The target is immunity protein 27 of a polymorphic toxin system, from Pseudomonadota.

Target sequence: MNRKPNIKEAVLIGNWIEKDGSVIQDSVCEQIQWLIDSYFKLIDVNGNNWSALYKNPDDGSYWELTYPKSHMHGGGPPTLQRISEDEAYNRYNVGSSQ

Starting antibody Fv, numbered sequentially along each chain: VH: QVQLVESGPGRVKPSQTLSLTCTVSGDSISSSFYTYNWIRQPAGKELEWIGRIDQFEITEYNPSLKSRVTISVDRSKNEFSLTLNSVTAADTAVYFCGRALGFSEIQYWGQGTLVTVSS VL: AIQMTQSPSTLSASVGDRVTITCRASQDIDDNLAWYQQKPGKAPKLLIYDADKLLSGVPTRFSGSGSGTEFTLTISSLQPDDFASYYCQQHDDGITFGRGTKVEIK

Predicted complex (target, then binder):
Amino acid sequence: MNRKPNIKEAVLIGNWIEKDGSVIQDSVCEQIQWLIDSYFKLIDVNGNNWSALYKNPDDGSYWELTYPKSHMHGGGPPTLQRISEDEAYNRYNVGSSQ
Amino acid sequence: QVQLVESGPGRVKPSQTLSLTCTVSGDSISSSFYTYNWIRQPAGKELEWIGRIDQFEITEYNPSLKSRVTISVDRSKNEFSLTLNSVTAADTAVYFCGRALGFSEIQYWGQGTLVTVSS
Amino acid sequence: AIQMTQSPSTLSASVGDRVTITCRASQDIDDNLAWYQQKPGKAPKLLIYDADKLLSGVPTRFSGSGSGTEFTLTISSLQPDDFASYYCQQHDDGITFGRGTKVEIK
């Protein structure tokens, strides 16, 4: 789903769902996929816990991709959550490039 | 409809490098939230996971094979590849490529390709 | 690495029998377990995900149960199409398959 977050959305929680004999992304997963693949700018990836930091090019907000339903390597559906500038600087190398 | 097809040589000599390619059709290999996996199965034996690659090209390998394995992606061809160095007869198996949603169960499998390691 | 102990390795059964296959994980994997069916010369086919969720299109005689370290696949009334090999797979940390269970005609 090609949809930007509205100004009230601070978290997008995806789920895996079953449809027609396949496990697929729900509509929120599709929205997250579009945001990170086509719209947000990748800032940094933390390979140790499979998280990544993105920046919204329109308003400069920072968004963290995580997999809260997995333990080590991001095995569950994604969550994309806005985080503060302080949190982004504390967790990531904000000066890095993709 | 997502489809995966393995290709590569059917026979490799001992001590040489095994190289296989998996061609993905029906979806872009660059789409996030999929992992692309290699799995092998010796005749009449267990499935063995070899490793995987994600949308960031971050790899994870089976510790028993890690020193010999490389998985890579060619986005322009919509393919991902397996390289296994220094093969022996123990590496004779059917090799499958597979796609998983996230880091979970493999849902789409190729038909498999037999690789025989022999002189 | 997480080890999966699958039993039995071979099971002889007749059409109509109730079949039970077990997998034990070497550590708590929550519900991060799948079950596959594999017929000779074919790739594995996913039957059950998240330990107990049956994919639509898979016959309802198949069911999964368990969490943590112990998991069971049950076929309530074995049919001719069910003679195959079955594998469990954990995905809590990397991927590990069980050694498989071959279900053979008695």

All structures here are computed, as is every verdict on whether a substitution strengthens, weakens or maintains binding.

The first candidate, VH F103Y in CDR-H3, is predicted to stabilize the complex relative to the starting design. The phenylalanine lies against target W50 and the H73–G75 loop. Tyrosine keeps W50 and G74, gives up H73 and G75, and reaches Y67, while VH Q55 gains a hydrogen bond to that same target tyrosine. A ring with a polar tip may suit this mixture of aromatic side chains and exposed backbone. The candidate becomes the incumbent.

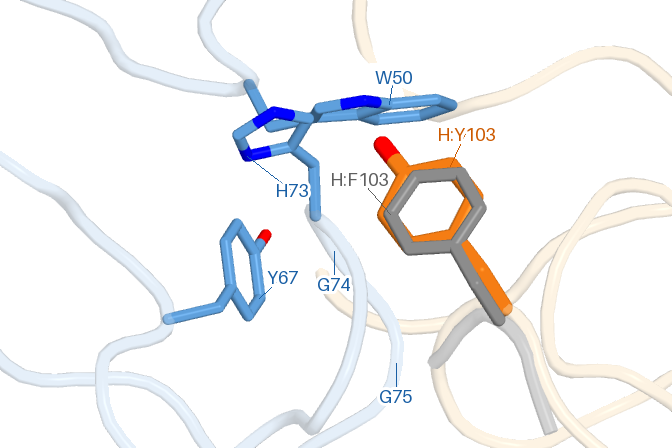
VH F103Y beside target W50, Y67 and H73–G75, with the old side chain in gray, the new one in orange and target residues in blue. The close-ups each come from a single predicted structure, whose polar contacts are dashed; a bond that most other predictions lack is treated as absent in the text.

Combining VH S31K in CDR-H1 with VH Y103P is predicted to stabilize the complex further. Lysine rests against target Q33, which serine only grazed. Proline retains target W50 and G74 and trades Y67 for H73 and G75, so an aromatic ring appears dispensable here. Neither substitution can be credited alone, and both pass into the new incumbent.

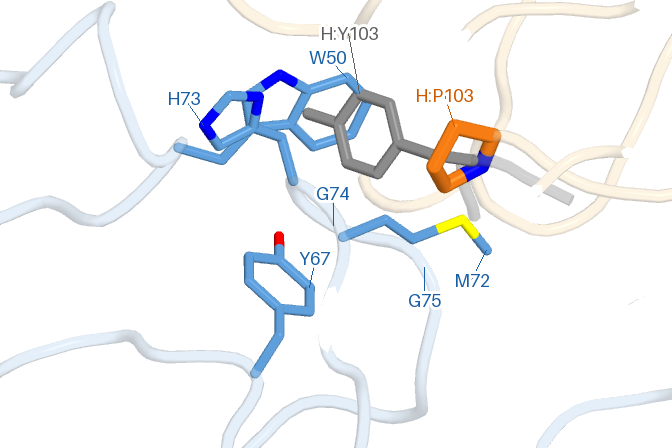
VH Y103P with target W50, Y67 and M72–G75.

VH F56I, in CDR-H2, is predicted to destabilize the complex severely. Phenylalanine covers a hydrophobic patch at target L42, V45 and A52, where isoleucine finds no lasting contact. Although also nonpolar, the shorter, branched side chain probably lacks the necessary reach. The incumbent keeps F56.

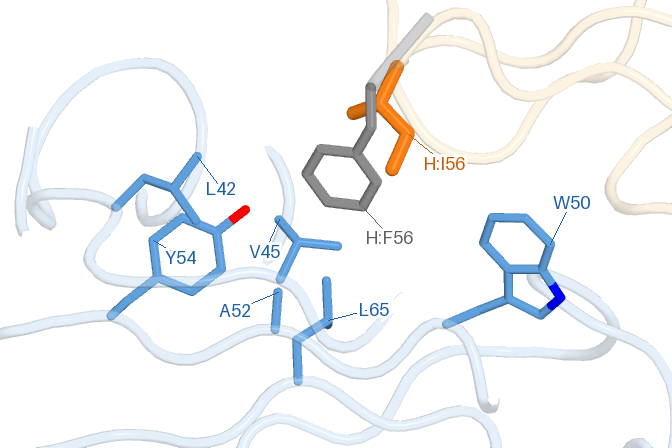
VH F56I with target L42, V45, A52 and Y54.

The next candidate joins VH P103Y and S104T to VL N32D in CDR-L1, and is predicted to stabilize the complex. Tyrosine recovers target Y67, and threonine picks up G75, which the tyrosine leaves uncovered. The aspartate only brushes target H71, though VL D30 and D92 gain contacts with H71 and M72 respectively. Fuller coverage of this loop may explain the gain, which belongs to the substitutions as a set. All are carried forward.

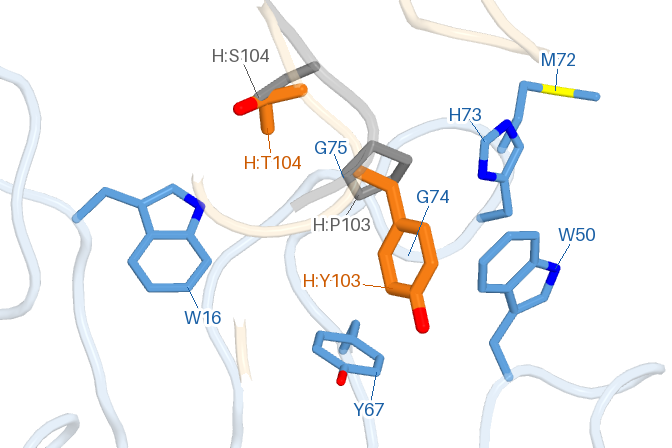
VH P103Y and S104T with target W50, Y67 and M72–G75.

With VL S56L in CDR-L2, the prediction is a strong destabilization. Serine hydrogen-bonds to target E18 and the backbone of G21, and leucine preserves only the main-chain bond to E18. A new bond from VL Y49 to target E18 apparently cannot make up for the missing hydroxyl. The incumbent stands.

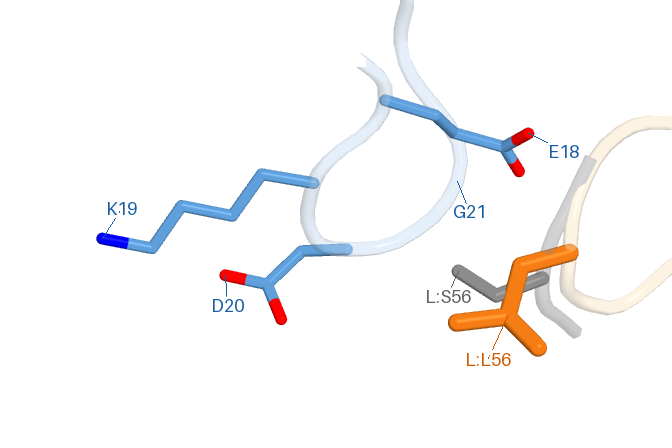
VL S56L with target E18, K19, D20 and G21.

VH S32W in CDR-H1, paired with VL S56R, is predicted to destabilize the complex greatly, and the candidate cannot be placed reliably on the target. In the incumbent, VH S32 sits against target I36 and hydrogen-bonds to Q33 and D37 on the same helix. Both substitutions put a large side chain where a small one makes close polar contacts, so either could be responsible. Neither is kept.

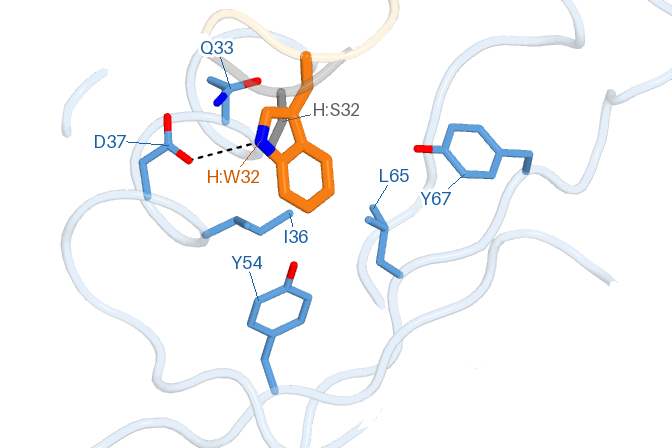
VH S32W with target Q33, I36 and D37.

Changing VH F33V, Y34N and F56N together is also predicted to be highly destabilizing, with no trustworthy binding geometry. VH F33 had nestled among target W16, I32, Q33, I36, L65 and P78, while VH Y34 hydrogen-bonded to target Q25 and VH F56 covered its hydrophobic patch. Losing so much aromatic surface is a plausible cause, though the shares cannot be separated. The candidate is dropped.

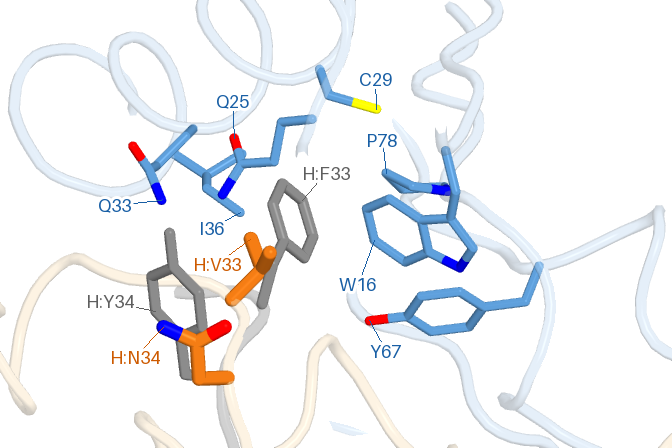
VH F33V and Y34N, laid onto the earlier design's pose, with target W16, Q25, Q33, I36 and P78.

On its own, VH F33H is predicted to destabilize the complex sharply, again leaving the binding mode uncertain. Histidine retains a flat ring but is smaller and more polar, probably a poor match for target I32, I36, L65 and P78. Phenylalanine stays.

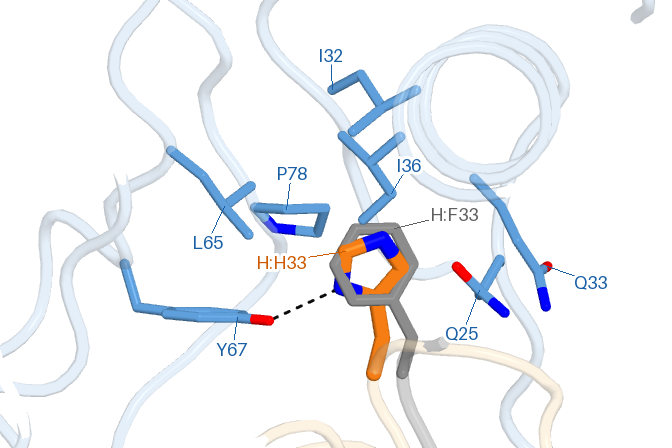
VH F33H with target I32, Q33, I36, L65 and P78.

A large predicted destabilization follows VH G102K in CDR-H3. Glycine merely skims target W16, whereas lysine contacts both W16 and Y67. However, VH F56 loses target Y54, VH L101 loses Q25 and VH T104 loses G75. The long, charged side chain may displace its neighbours, or the loop may need glycine's flexibility. The incumbent is unchanged.

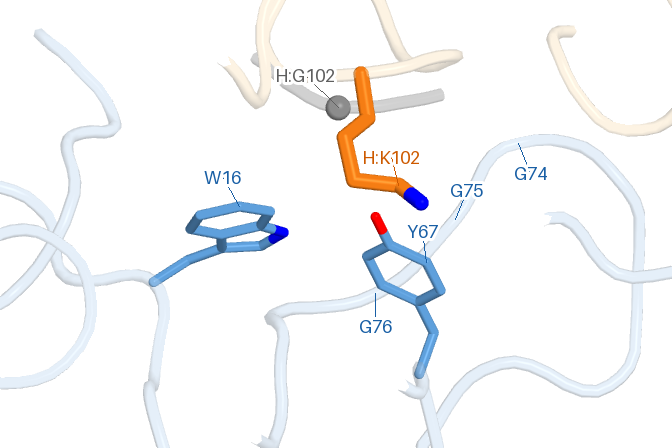
VH G102K with target W16, Y67 and G74–G76.

VH L101F, also in CDR-H3, is predicted to destabilize the complex substantially. Both side chains touch target W16, V23, I24 and Q25, and contacts elsewhere are both gained and lost, so the contacts offer no clear explanation. The rigid ring may simply fit less well than leucine, which is retained.

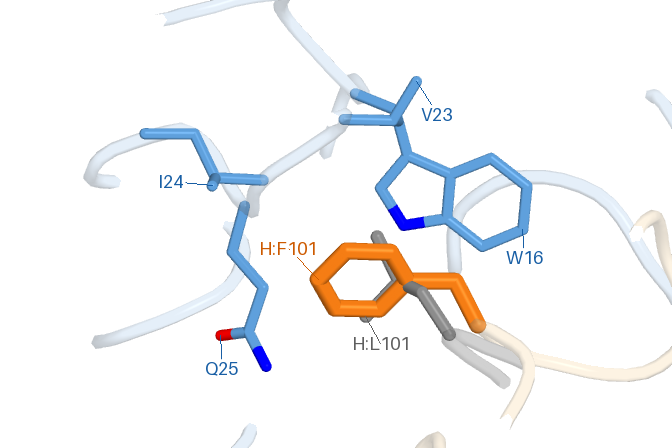
VH L101F with target W16, V23, I24 and Q25.

For VH S30L and F56N with VL D28Y, the complex is predicted to be far less stable. VH position 30, in CDR-H1, remains at the fringe of target D37, and the CDR-L1 tyrosine gains contact with target H71. Asparagine keeps only V45 of the target patch, losing L42, A52 and Y54. Given the result for VH F56I, this is the likeliest cause, though it is not isolated. None of the substitutions is adopted.

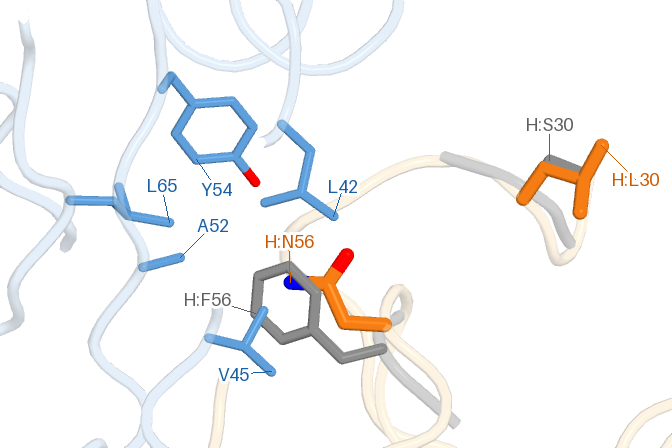
VH F56N and S30L, with target L42, V45, A52 and Y54.

VL D92G in CDR-L3 is predicted to leave the stability of the complex about the same. Aspartate hydrogen-bonds to target H71 and lies against H71 and M72, while glycine has only glancing contact with M72 and H73. The side chain's interactions seem to bring little net benefit, perhaps because water competes for them. The incumbent keeps D92.

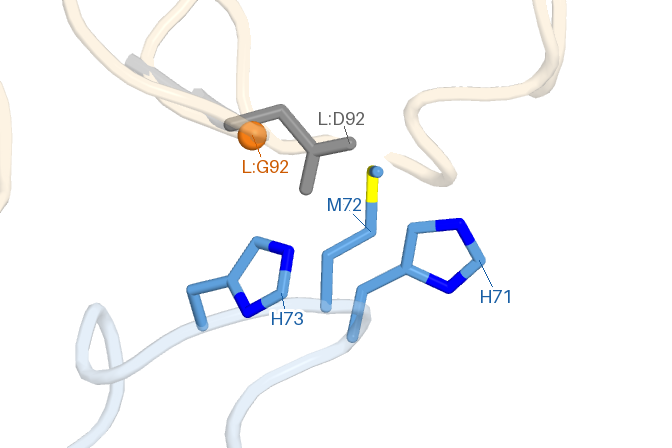
VL D92G with target H71, M72 and H73.

VL L55F in CDR-L2 is predicted to destabilize the complex markedly. Leucine meets target E18, G21 and S22, but phenylalanine holds only S22. VL S56 gains backbone bonds around target D20 and G21, yet VH Q107 loses its hydrogen bond and packing with target V23. The ring may shift how both chains meet this strand, and it is not carried forward.

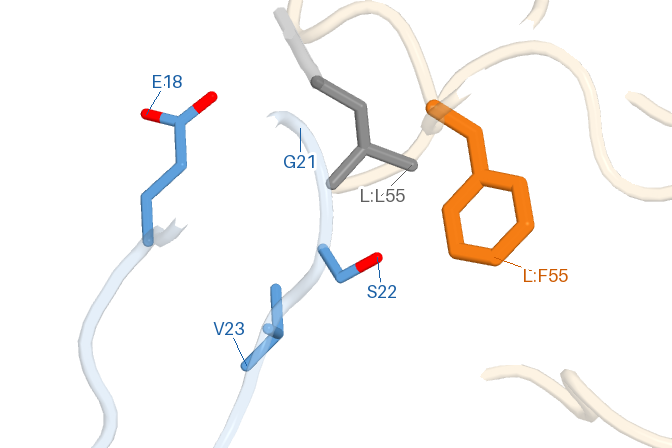
VL L55F with target E18, G21, S22 and V23.

Together, VL D28Q, D92L and G94N are predicted to destabilize the complex. Leucine keeps the contacts with target H71 and M72 but loses the hydrogen bond, and neither the glutamine nor the CDR-L3 asparagine engages the target consistently. Since VL D92G gave up that bond without evident cost, the contacts do not explain the decline. The incumbent remains.

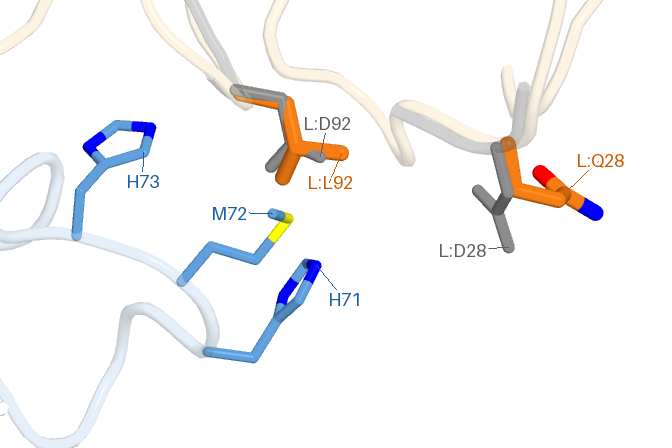
VL D92L and D28Q, with target H71, M72 and H73.

The candidate carrying VH K31L and VL L55S is predicted to destabilize the complex heavily. The new leucine meets target Q33 as lysine did, but serine loses target E18 and S22 and scarcely reaches G21. VH Q107 again lets go of target V23, and VL Y49 loses its contact with E18. Alongside VL L55F, this suggests that the site needs leucine's size and shape, although VH K31L may contribute. Both substitutions are discarded.

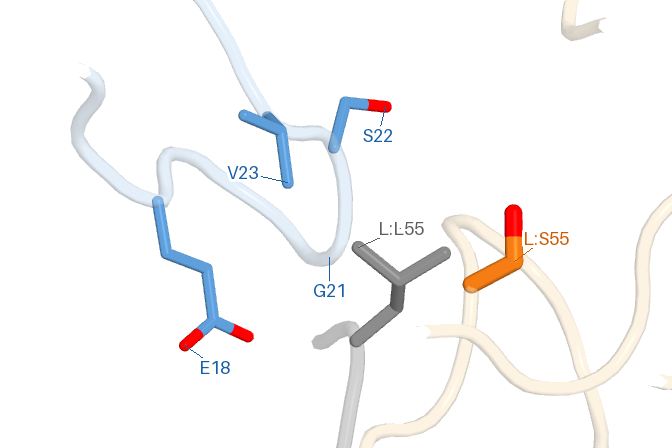
VL L55S with target E18, G21, S22 and V23.

VL D93V in CDR-L3 is predicted to stabilize the complex. The incumbent's aspartate makes only slight contact with target H73, whereas valine settles against M72 and H73, and VL D92 gains a main-chain hydrogen bond with H73. A compact nonpolar group probably suits the methionine and the histidine ring better than a poorly engaged charge. This candidate takes over as the incumbent.

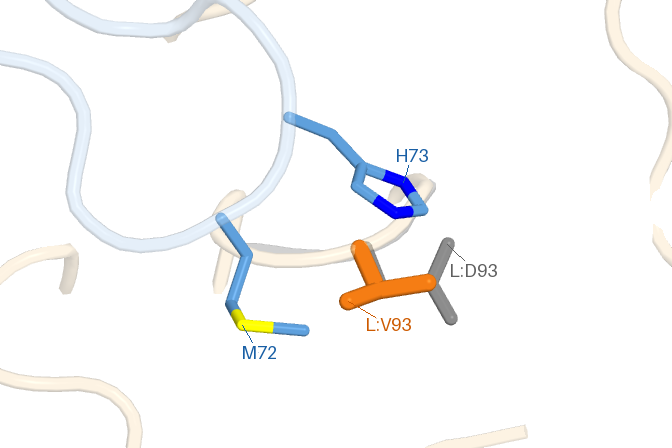
VL D93V with target M72 and H73.

Pairing VH Y103Q with VL S56R gives a large predicted destabilization. Glutamine contacts target G74 and G75 and forms a main-chain bond with G74, but abandons W50 and Y67. Arginine makes a salt bridge to target D20 in place of serine's bonds to E18 and G21. Either loss could matter, and the new polar contacts apparently do not compensate. The incumbent holds.

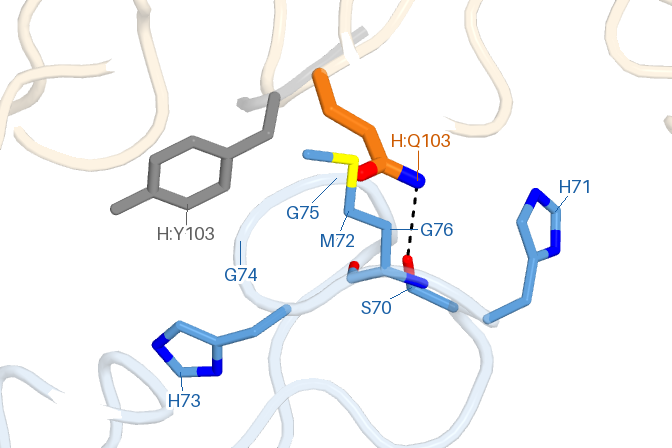
VH Y103Q with the target loop from S70 to G76.

VH Q107N in CDR-H3 is predicted to destabilize the complex strongly. Glutamine lies against target V23 and hydrogen-bonds to its backbone, while asparagine only brushes G21, S22 and V23. The amide is the same, but with one methylene fewer it seems to fall short of its partner. Glutamine is kept.

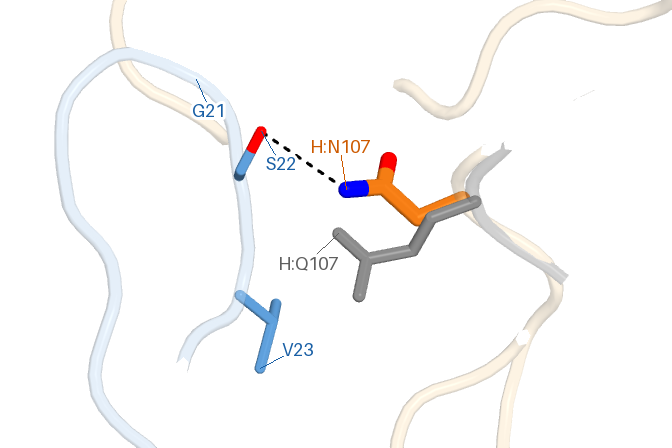
VH Q107N with target G21, S22 and V23.

The best design overall carries VH S31K, F103Y and S104T with VL N32D and D93V. Its interface is modelled with confidence, and it is predicted to form a much more stable complex than the starting design.

Final sequence: VH: QVQLVESGPGRVKPSQTLSLTCTVSGDSISKSFYTYNWIRQPAGKELEWIGRIDQFEITEYNPSLKSRVTISVDRSKNEFSLTLNSVTAADTAVYFCGRALGYTEIQYWGQGTLVTVSS VL: AIQMTQSPSTLSASVGDRVTITCRASQDIDDDLAWYQQKPGKAPKLLIYDADKLLSGVPTRFSGSGSGTEFTLTISSLQPDDFASYYCQQHDVGITFGRGTKVEIK

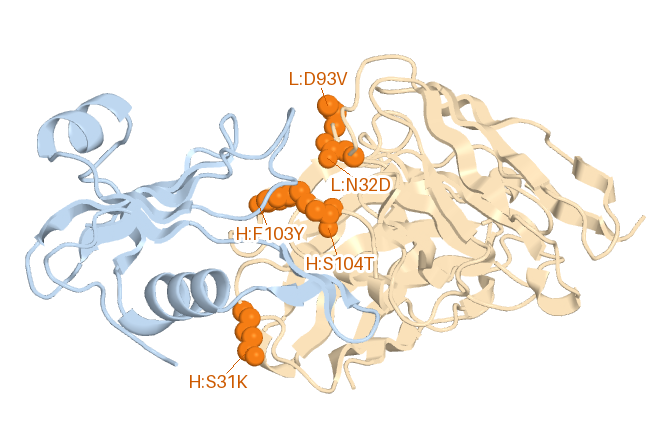
The whole final complex, with the target in pale blue, the binder in pale orange and side chains that differ from the start as orange spheres.

Against this target, the predictions favor phenylalanine at VH 33, beside the target's I32–I36 helix, L65 and P78, and at VH 56, over target L42, V45, A52 and Y54. Smaller or more polar replacements fare badly. They also favor leucine at VH 101 against target W16 and V23–Q25, with glycine next to it at VH 102.

Along target E18–V23, precise fit appears to matter: leucine at VL 55, serine at VL 56 for its hydrogen bonds, and glutamine at VH 107 to reach the V23 backbone. The hydrogen bonds of VH S32 and Y34 persist in the best design, though neither residue is tested alone.

The predicted gains cluster around target W50, Y67 and the H71–G75 loop. Tyrosine at VH 103 and valine at VL 93 each help individually, while VH K31, VH T104 and VL D32 are supported only in combination. Proline at VH 103 also appears in an improved candidate and keeps the target W50 contact, and VL 92 tolerates glycine. The predictions argue against adding bulk at VH 101, VH 102 or VL 55, shortening VH 107, or giving up established packing and hydrogen bonds for a new contact at the edge.